A nanobody against a DUF3173 protein from Flavobacteriales

The surface covered by this nanobody joins separate stretches of its target, a DUF3173 domain-containing protein from Flavobacteriales. A short strand near the N terminus leads through an acidic loop into a helix, and beside them lies a loop with a glycine, two aromatic residues and a proline. All structures and effects on binding described here are computed estimates that no experiment has tested.

Target sequence: MKKTNTYEPIDREIVKQMSIDIQAYLVENNLERVKTKDLMPFLIEKGYFPHDRKKGYPLRQILNDLERSEELSLLPQASPEKLEVEREKDKSKKISTYWYFNPVK

Starting nanobody sequence: EVQLVESGGGLVQPGGSLRLSCAASDYDISGYYMGWYRQAPGKGREFVAAISFIGNAIYADSVKGRFTISRDNSKNTVYLQMNSLRAEDTAVYYCAAGDDWSFQSRYWGQGTQVTVSS

Predicted structure:
Amino acid sequence: MKKTNTYEPIDREIVKQMSIDIQAYLVENNLERVKTKDLMPFLIEKGYFPHDRKKGYPLRQILNDLERSEELSLLPQASPEKLEVEREKDKSKKISTYWYFNPVK
Amino acid sequence: EVQLVESGGGLVQPGGSLRLSCAASDYDISGYYMGWYRQAPGKGREFVAAISFIGNAIYADSVKGRFTISRDNSKNTVYLQMNSLRAEDTAVYYCAAGDDWSFQSRYWGQGTQVTVSS
């Protein structure tokens, strides 16, 4: 018996449930502007990820995938902020993306 | 090679029950999401249920209250208890195994037929 090792797109139902849990967490704890790394302990406790690495990398990968597929509305608490950061070495400029979570109103 | 083998399908009357099993080999389910999907003739594949590695379950609205997903890591097996079956539940049911960080179903079984005659 053979299985296809095919990848499906991000499972939207898991993302929807994660959005519900994030909303409750932010509201219950009166939190705003929470970074991906700071959500990871909660998401691990809820069973969305088995562990963290690179301070929020698993969640950032989900966010990047949602942004590329134009599906960020599935996780409306998340907002990208693109900031121009000047390097000290040579004064060159770099665009960095930071993700922040806020409760939806 | 990773194998997921579904069993427990069959013909059942409306209102009846079936219990599907998905036995995994060469794949330790304990660290991963496991899920059930279904596909009726002429339709796309539809999400049914998923269970996290710690046992939290997520269900499609169409099956909430009627279906229960569970896992037994000691038997490396995932189950779908289907109660109050309806004609619209007729489909091939597929077990799927996920990735620990992408929510993508990576491995699929060959499926088991569930037929609910009305």

Residues are numbered sequentially along each chain, without an antibody numbering scheme. Every swap is in the nanobody, in or beside its binding loops CDR1, CDR2 and CDR3, and each round is compared with the current lead, the best design up to that point. The starting design is the first lead. The model cannot place it reliably on the target, so its residues have no assignable contacts.

Round 1 swaps I to Y at position 54 and I to L at position 58 in CDR2, with S to A at position 102 and F to N at position 103 in CDR3. Predicted affinity falls. The placement remains uncertain, so contacts offer no explanation.

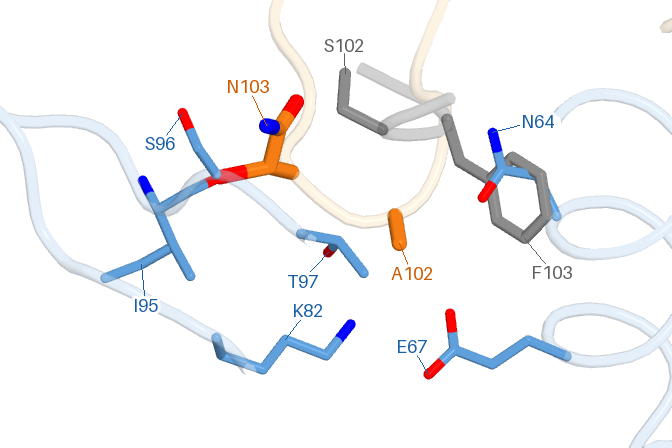
F to N at position 103 and S to A at position 102 near target N64, E67 and K82, with the old binder overlaid on the new pose, old side chains gray, new ones orange and target residues blue. Dashes in these pictures mark polar contacts in a single prediction; the text follows the consensus of the predictions, so the two can differ.

Round 2 tries S to F at position 52 and R to P at position 106. The variant is less likely to bind, by the model, and has no settled pose. Proline removes a charge and a backbone hydrogen bond donor, though its effect cannot be separated from that of the phenylalanine.

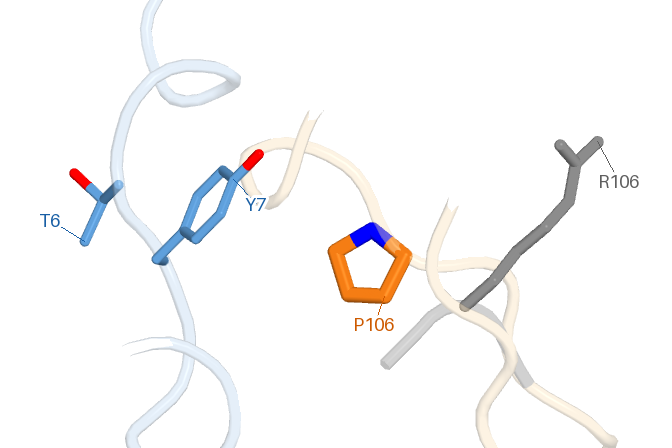
R to P at position 106, with target T6 and Y7.

Round 3 combines I to R at position 58, D to G at position 100, F to R at position 103 and Y to E at position 107. Predicted binding is reduced. Charges change at all four sites without a defined interface emerging.

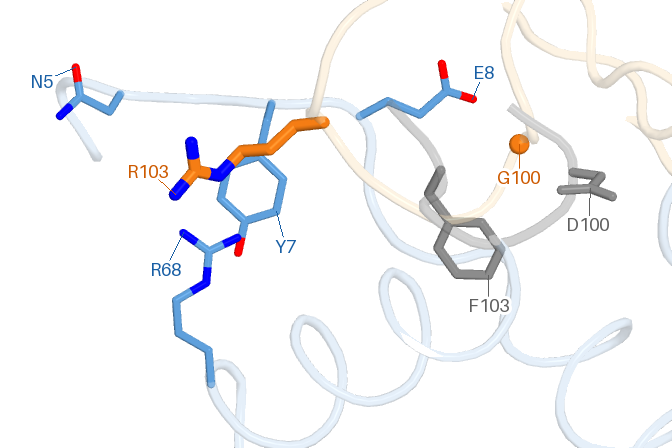
F to R at position 103 and D to G at position 100 near target N5, Y7, E8 and R68, with the old binder overlaid on the new pose.

In round 4 the swaps are S to G at position 52, I to S at position 58, F to N at position 103 and Y to Q at position 107. The result is inferior by the score. These smaller side chains offer less nonpolar surface, but without a reliable pose that cause is only a guess.

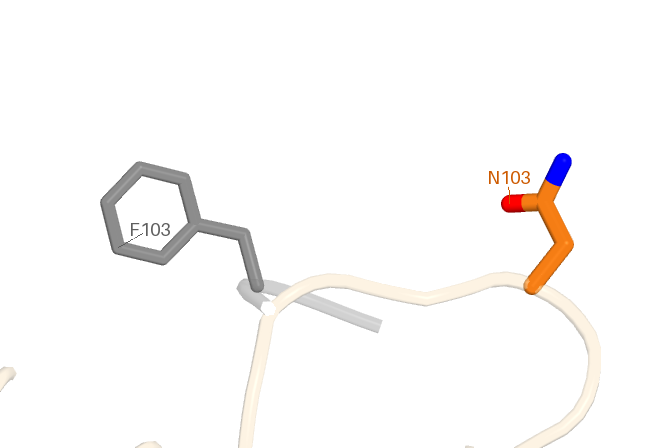
F to N at position 103, with the old binder overlaid on the new pose and no target residue near enough to draw.

Round 5 brings Y to R at position 33 in CDR1, D to N at position 100, S to I at position 105 and R to E at position 106. Together they are predicted to destabilize the complex, whose arrangement stays unresolved.

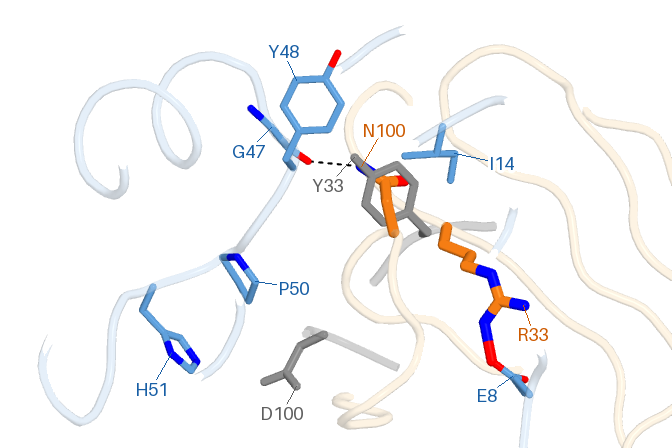
Y to R at position 33 and D to N at position 100, with target E8, I14, G47, Y48 and P50.

Round 6 makes two CDR3 swaps, W to L at position 101 and S to Y at position 105. Predicted binding is essentially unchanged, and the model still finds no dependable pose.

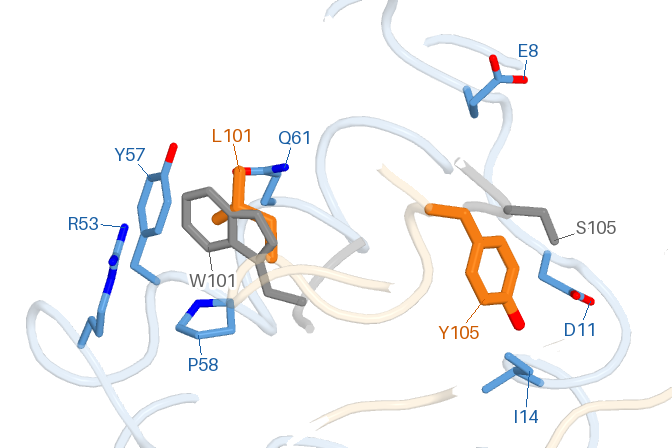
W to L at position 101 and S to Y at position 105, with target E8, D11, I14, Y57 and Q61.

Round 7 pairs I to A at position 54 with D to E at position 100. Predicted affinity stays about level, and the starting design remains the lead. Neither new residue holds a consistent contact with the target, which may be why the pair matters little.

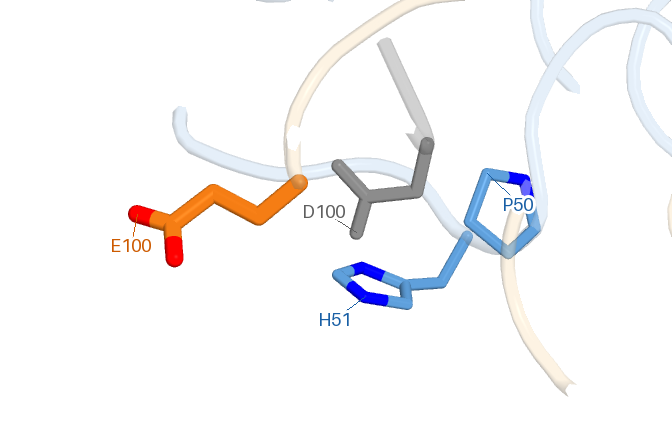
D to E at position 100, with target P50 and H51.

Round 8 tests Y to N at position 33, S to I at position 102, Q to T at position 104 and S to M at position 105. Predicted affinity drops. No trustworthy contacts are available to show why.

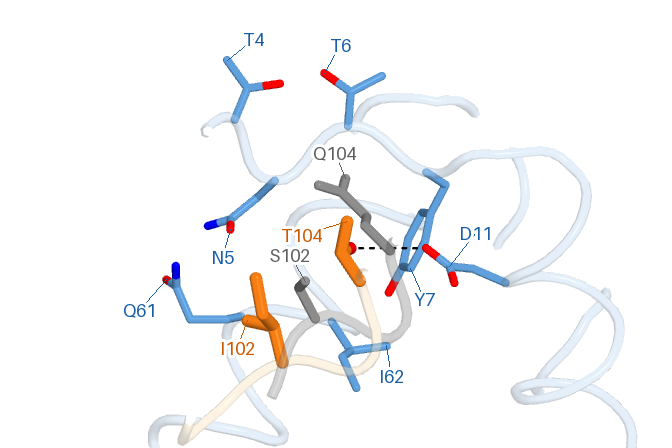
Q to T at position 104 and S to I at position 102, with target Y7, D11, Q61 and I62.

Round 9 alters only CDR3, with D to K at position 99, S to T at position 102, F to S at position 103 and R to K at position 106. Predicted binding is improved, and this variant becomes the current lead. A defined interface appears, in which binder T102 rests against target F49, P58 and I62. Binder K99 grazes target P50, binder K106 lightly brushes target T4, T6, E8 and D11, and binder S103 has no lasting partner. Threonine's extra methyl group plausibly suits that nonpolar patch, but the four swaps share the credit.

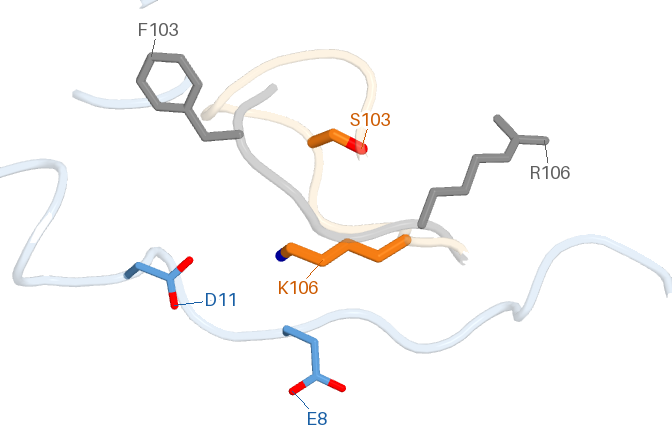
F to S at position 103 and R to K at position 106 near target E8 and D11, with the old binder overlaid on the new pose.

Round 10 swaps I to L at position 58, Q to T at position 104, S to F at position 105 and K to N at position 106. In the lead, binder I58 lies against target E13, I14 and Q17. Binder Q104 packs against target Y7, pairs backbones with E8 and hydrogen bonds to D65, while binder S105 and K106 only skim the target's N-terminal stretch. Predicted affinity falls sharply, and the pose is no longer reliable. Threonine may be too short to replace glutamine, and asparagine gives up a positive charge near two acidic residues.

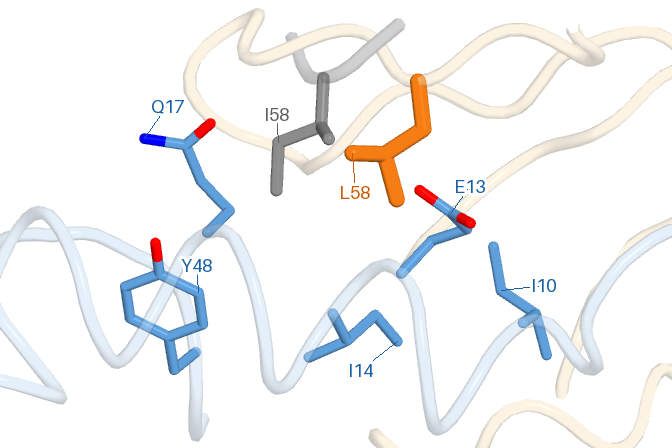
I to L at position 58, with target E13, I14, Q17 and Y48.

Round 11 tries N to Y at position 56, T to S at position 102, Q to N at position 104 and Y to G at position 107. Binder N56 hydrogen bonds to the backbone of target K46, and binder Y107 leans on target K3. Binder T102 covers the nonpolar patch and Q104 reaches target D65. The variant is much less likely to bind, by the model. Its placement dissolves, perhaps because all three CDR3 swaps trim side chains that were touching the target.

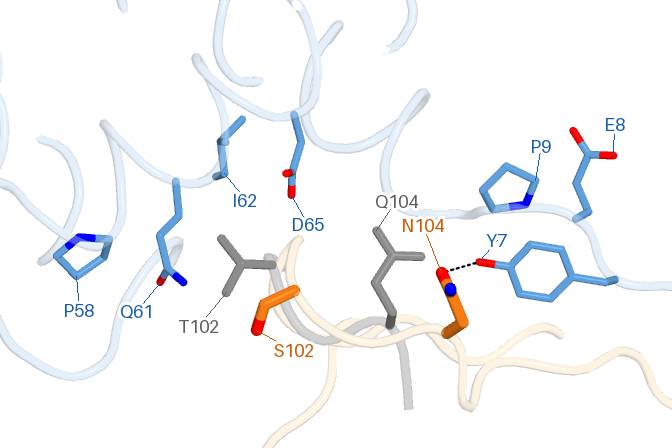
Q to N at position 104 and T to S at position 102, with target Y7, E8, P58, I62 and D65.

Round 12 combines F to D at position 53, W to L at position 101, Q to E at position 104 and K to R at position 106. Binder F53 lies on target G47, F49 and P50, and binder W101 packs against target I14 and Y48 while hydrogen bonding to the Y48 backbone. Binder Q104 and K106 face the strand and acidic loop. The set is predicted to destabilize the complex severely, and no clear pose survives. One possible cause is that glutamate at position 104 brings a negative charge close to target E8 and D65.

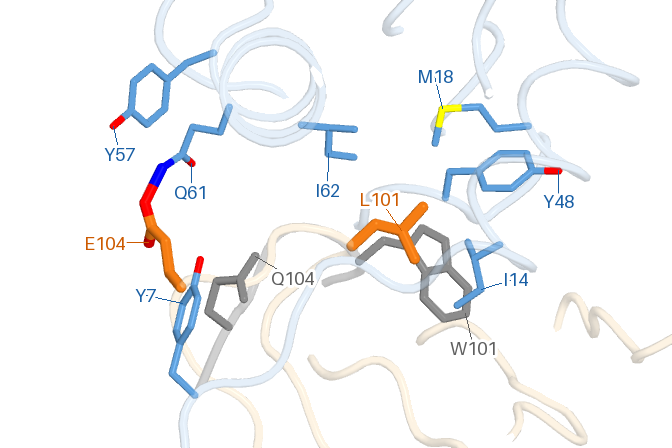
W to L at position 101 and Q to E at position 104, with target Y7, I14, M18, Y48 and I62.

Round 13 swaps I to T at position 54, where the isoleucine touches target G47, and I to V at position 58, where it meets the helix at target E13, I14 and Q17. Predicted binding is reduced and the pose becomes uncertain. Valine is one carbon shorter and may cover the helix less well, although neither swap is tested alone.

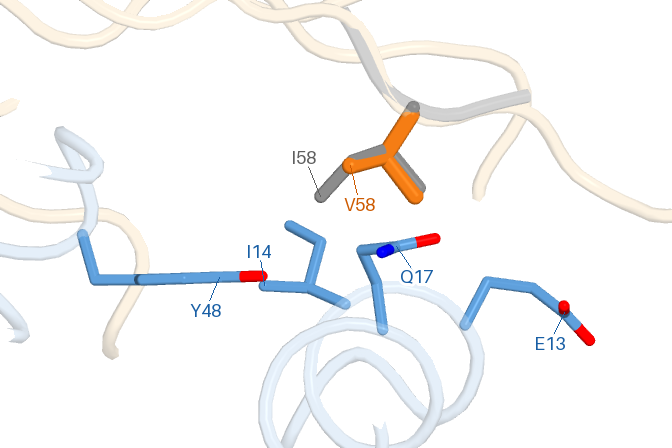
I to V at position 58, with target E13, I14, Q17 and Y48.

Round 14 brings Y to R at position 33, A to S at position 50, S to P at position 52 and I to Y at position 58. Binder Y33 packs along target G47, Y48 and F49 and hydrogen bonds to their backbone. Binder S52 touches target G47, binder I58 sits on the helix, and binder A50 has no regular contact. The variant is far inferior by the score and cannot be placed with confidence. Proline could distort CDR2, and tyrosine may be the wrong shape for the helix contact.

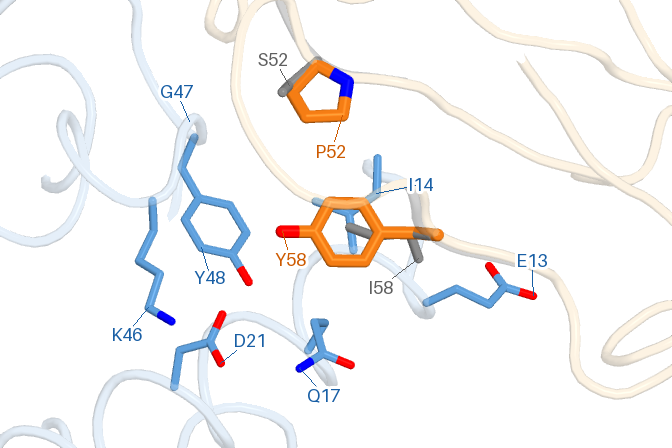
I to Y at position 58 and S to P at position 52 near target I14, Q17, K46 and G47, with the variant overlaid on the lead's pose.

Round 15 tests I to Q at position 54, N to Y at position 56, I to Y at position 58 and W to S at position 101. The old residues touch, respectively, target G47, the K46 backbone, the helix, and I14 with Y48. Predicted affinity falls steeply, leaving no dependable pose. Serine probably offers too little nonpolar surface at position 101, and the CDR2 contacts are disturbed at the same time.

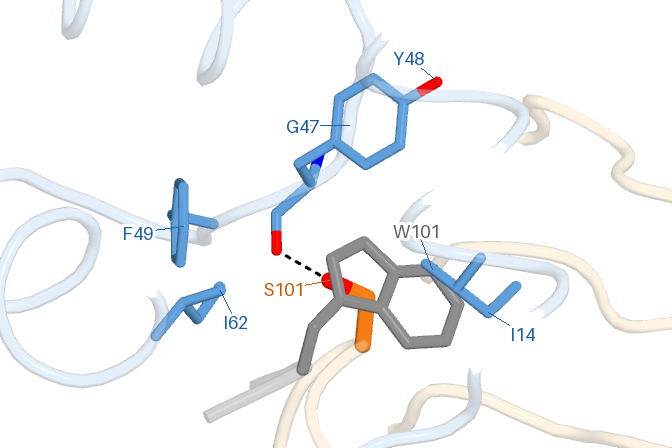
W to S at position 101, with target I14, G47, Y48 and F49.

Round 16 makes the swaps I to T at position 54, D to G at position 100, W to L at position 101 and S to E at position 105. Binder I54 touches target G47, and binder W101 lies on target I14 and Y48. Binder D100 only skims target Y48 to P50, as binder S105 does target K3 to Y7. The combination is predicted to stabilize the complex and becomes the current lead.

Binder L101 now packs against target G47 and Y48 and pairs with their backbone, while binder T102 gains packing and hydrogen bonds with Y48. Binder E105 hydrogen bonds to target N5, whereas T54 and G100 make only glancing contacts. Binder F47 loses its contact with target D11, and binder I58 its contact with E13. A flexible glycine beside the smaller leucine may let CDR3 settle against the target's backbone. Three of these swaps appeared earlier in rounds that brought no gain, so their value seems to depend on context.

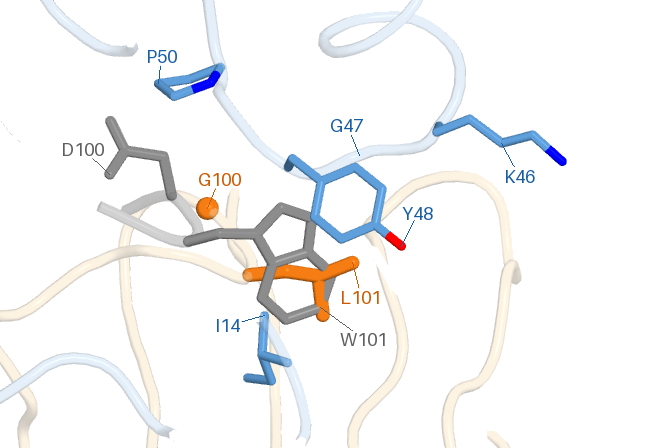
W to L at position 101 and D to G at position 100 near target I14, G47, Y48 and P50, with the old binder overlaid on the new pose.

Round 17 tries Y to Q at position 33, S to Q at position 52, L to R at position 101 and Q to V at position 104. Binder Y33 now has no persistent contact, while S52 touches target G47 and L101 lies along target G47 and Y48. Binder Q104 hydrogen bonds to target Y7 and the E8 backbone and also touches I10. Predicted binding is greatly reduced, and the pose is lost. Valine cannot make glutamine's side-chain hydrogen bonds, and arginine puts a charge where leucine was packing.

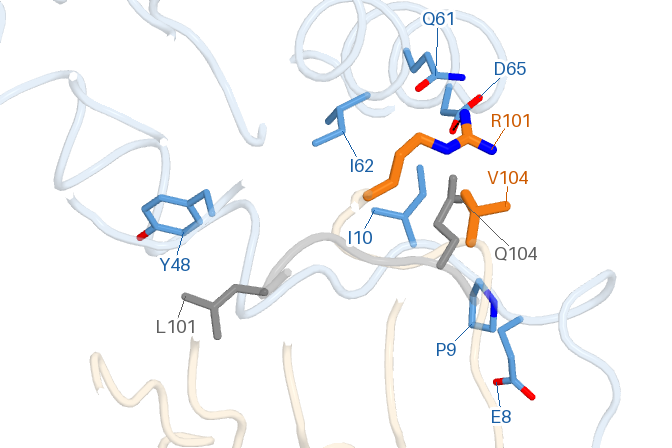
Q to V at position 104 and L to R at position 101, with target E8, I10, Y48 and D65.

Round 18 combines L to T at position 101, Q to A at position 104, K to N at position 106 and Y to R at position 107. Binder L101 and Q104 hold the contacts just described. Binder K106 pairs backbones with target T6, packs against E8 and forms a salt bridge with D11, and binder Y107 rests on target T4 and N5. By the model, the variant is far less likely to bind. It has no settled placement, plausibly because it gives up packing, side-chain hydrogen bonds and the salt bridge together.

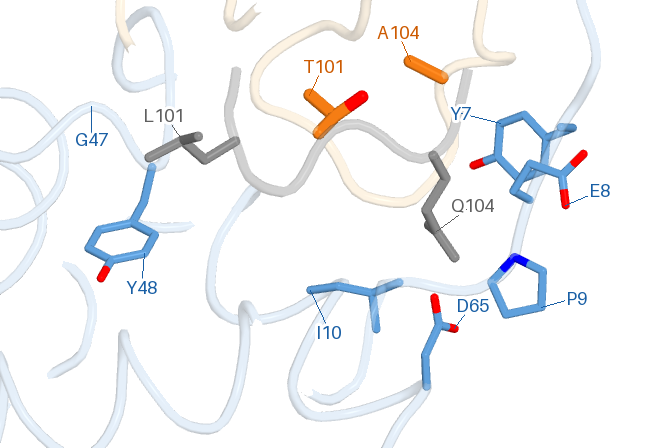
L to T at position 101 and Q to A at position 104 near target Y7, E8, G47 and Y48, with the variant overlaid on the lead's pose.

Round 19 swaps Y to A at position 33 and F to N at position 53, where neither ring keeps a steady contact in the lead. Predicted affinity rises markedly, and both swaps are kept. Binder A33 has no consistent partner, and binder N53 just brushes target G47. Binder F47 regains its packing against target D11, while binder Q104 loses its hydrogen bond to target Y7. These small shifts do not explain so large a gain, though removing two idle rings may let the loops seat more easily.

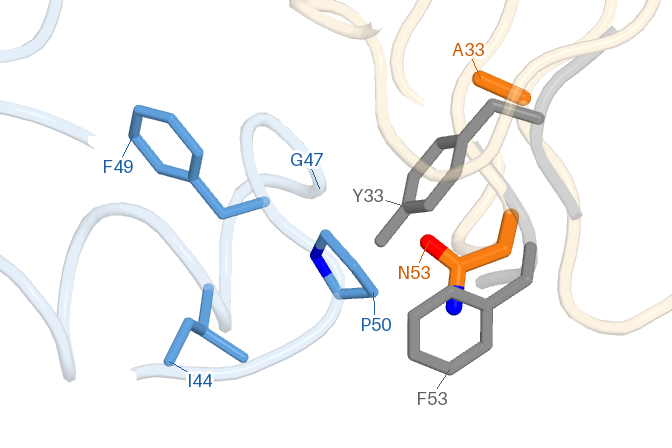
F to N at position 53 and Y to A at position 33, with target I44, G47, F49 and P50.

This variant is the best design overall, carrying the swaps of rounds 9, 16 and 19. It is far superior to the start by the score, and its interface is modeled with confidence.

Final nanobody sequence: EVQLVESGGGLVQPGGSLRLSCAASDYDISGYAMGWYRQAPGKGREFVAAISNTGNAIYADSVKGRFTISRDNSKNTVYLQMNSLRAEDTAVYYCAAGKGLTSQEKYWGQGTQVTVSS

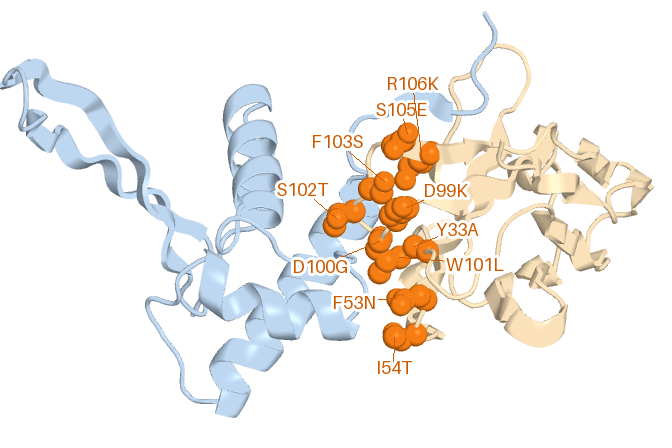
The final complex, with the target pale blue, the binder pale orange and side chains that differ from the start as orange spheres.

The predictions favor a binder whose CDR3 pairs with the target's backbone in two places. At target G47 and Y48, leucine at binder position 101 and threonine at position 102, following a glycine, combine hydrogen bonds with packing that extends to target I10, I14 and F49. Along the N-terminal stretch, binder Q104, K106 and framework W108 pair with target E8, T6 and T4. Position 104 appears to need a long, neutral polar side chain, while binder E105 hydrogen bonds to target N5 and Y7, and binder Y107 packs against N5.

The acidic loop suits positive charges and hydrogen bond donors. Binder K106 and framework R45 form salt bridges with target D11 and E8, respectively, and framework Y37 hydrogen bonds to D11. Binder F47 and I58 supply nonpolar cover around target I14, and binder S52 and N56 meet target G47 and the K46 backbone.

Since every round changes several residues, the cautions apply to combinations. The predictions disfavor sets that replace binder Q104 or I58, put tyrosine at position 56, remove the positive charge at position 106, or make position 101 polar. Once CDR3 lies against the target's backbone, they favor smaller side chains over aromatic rings at binder positions 33 and 53.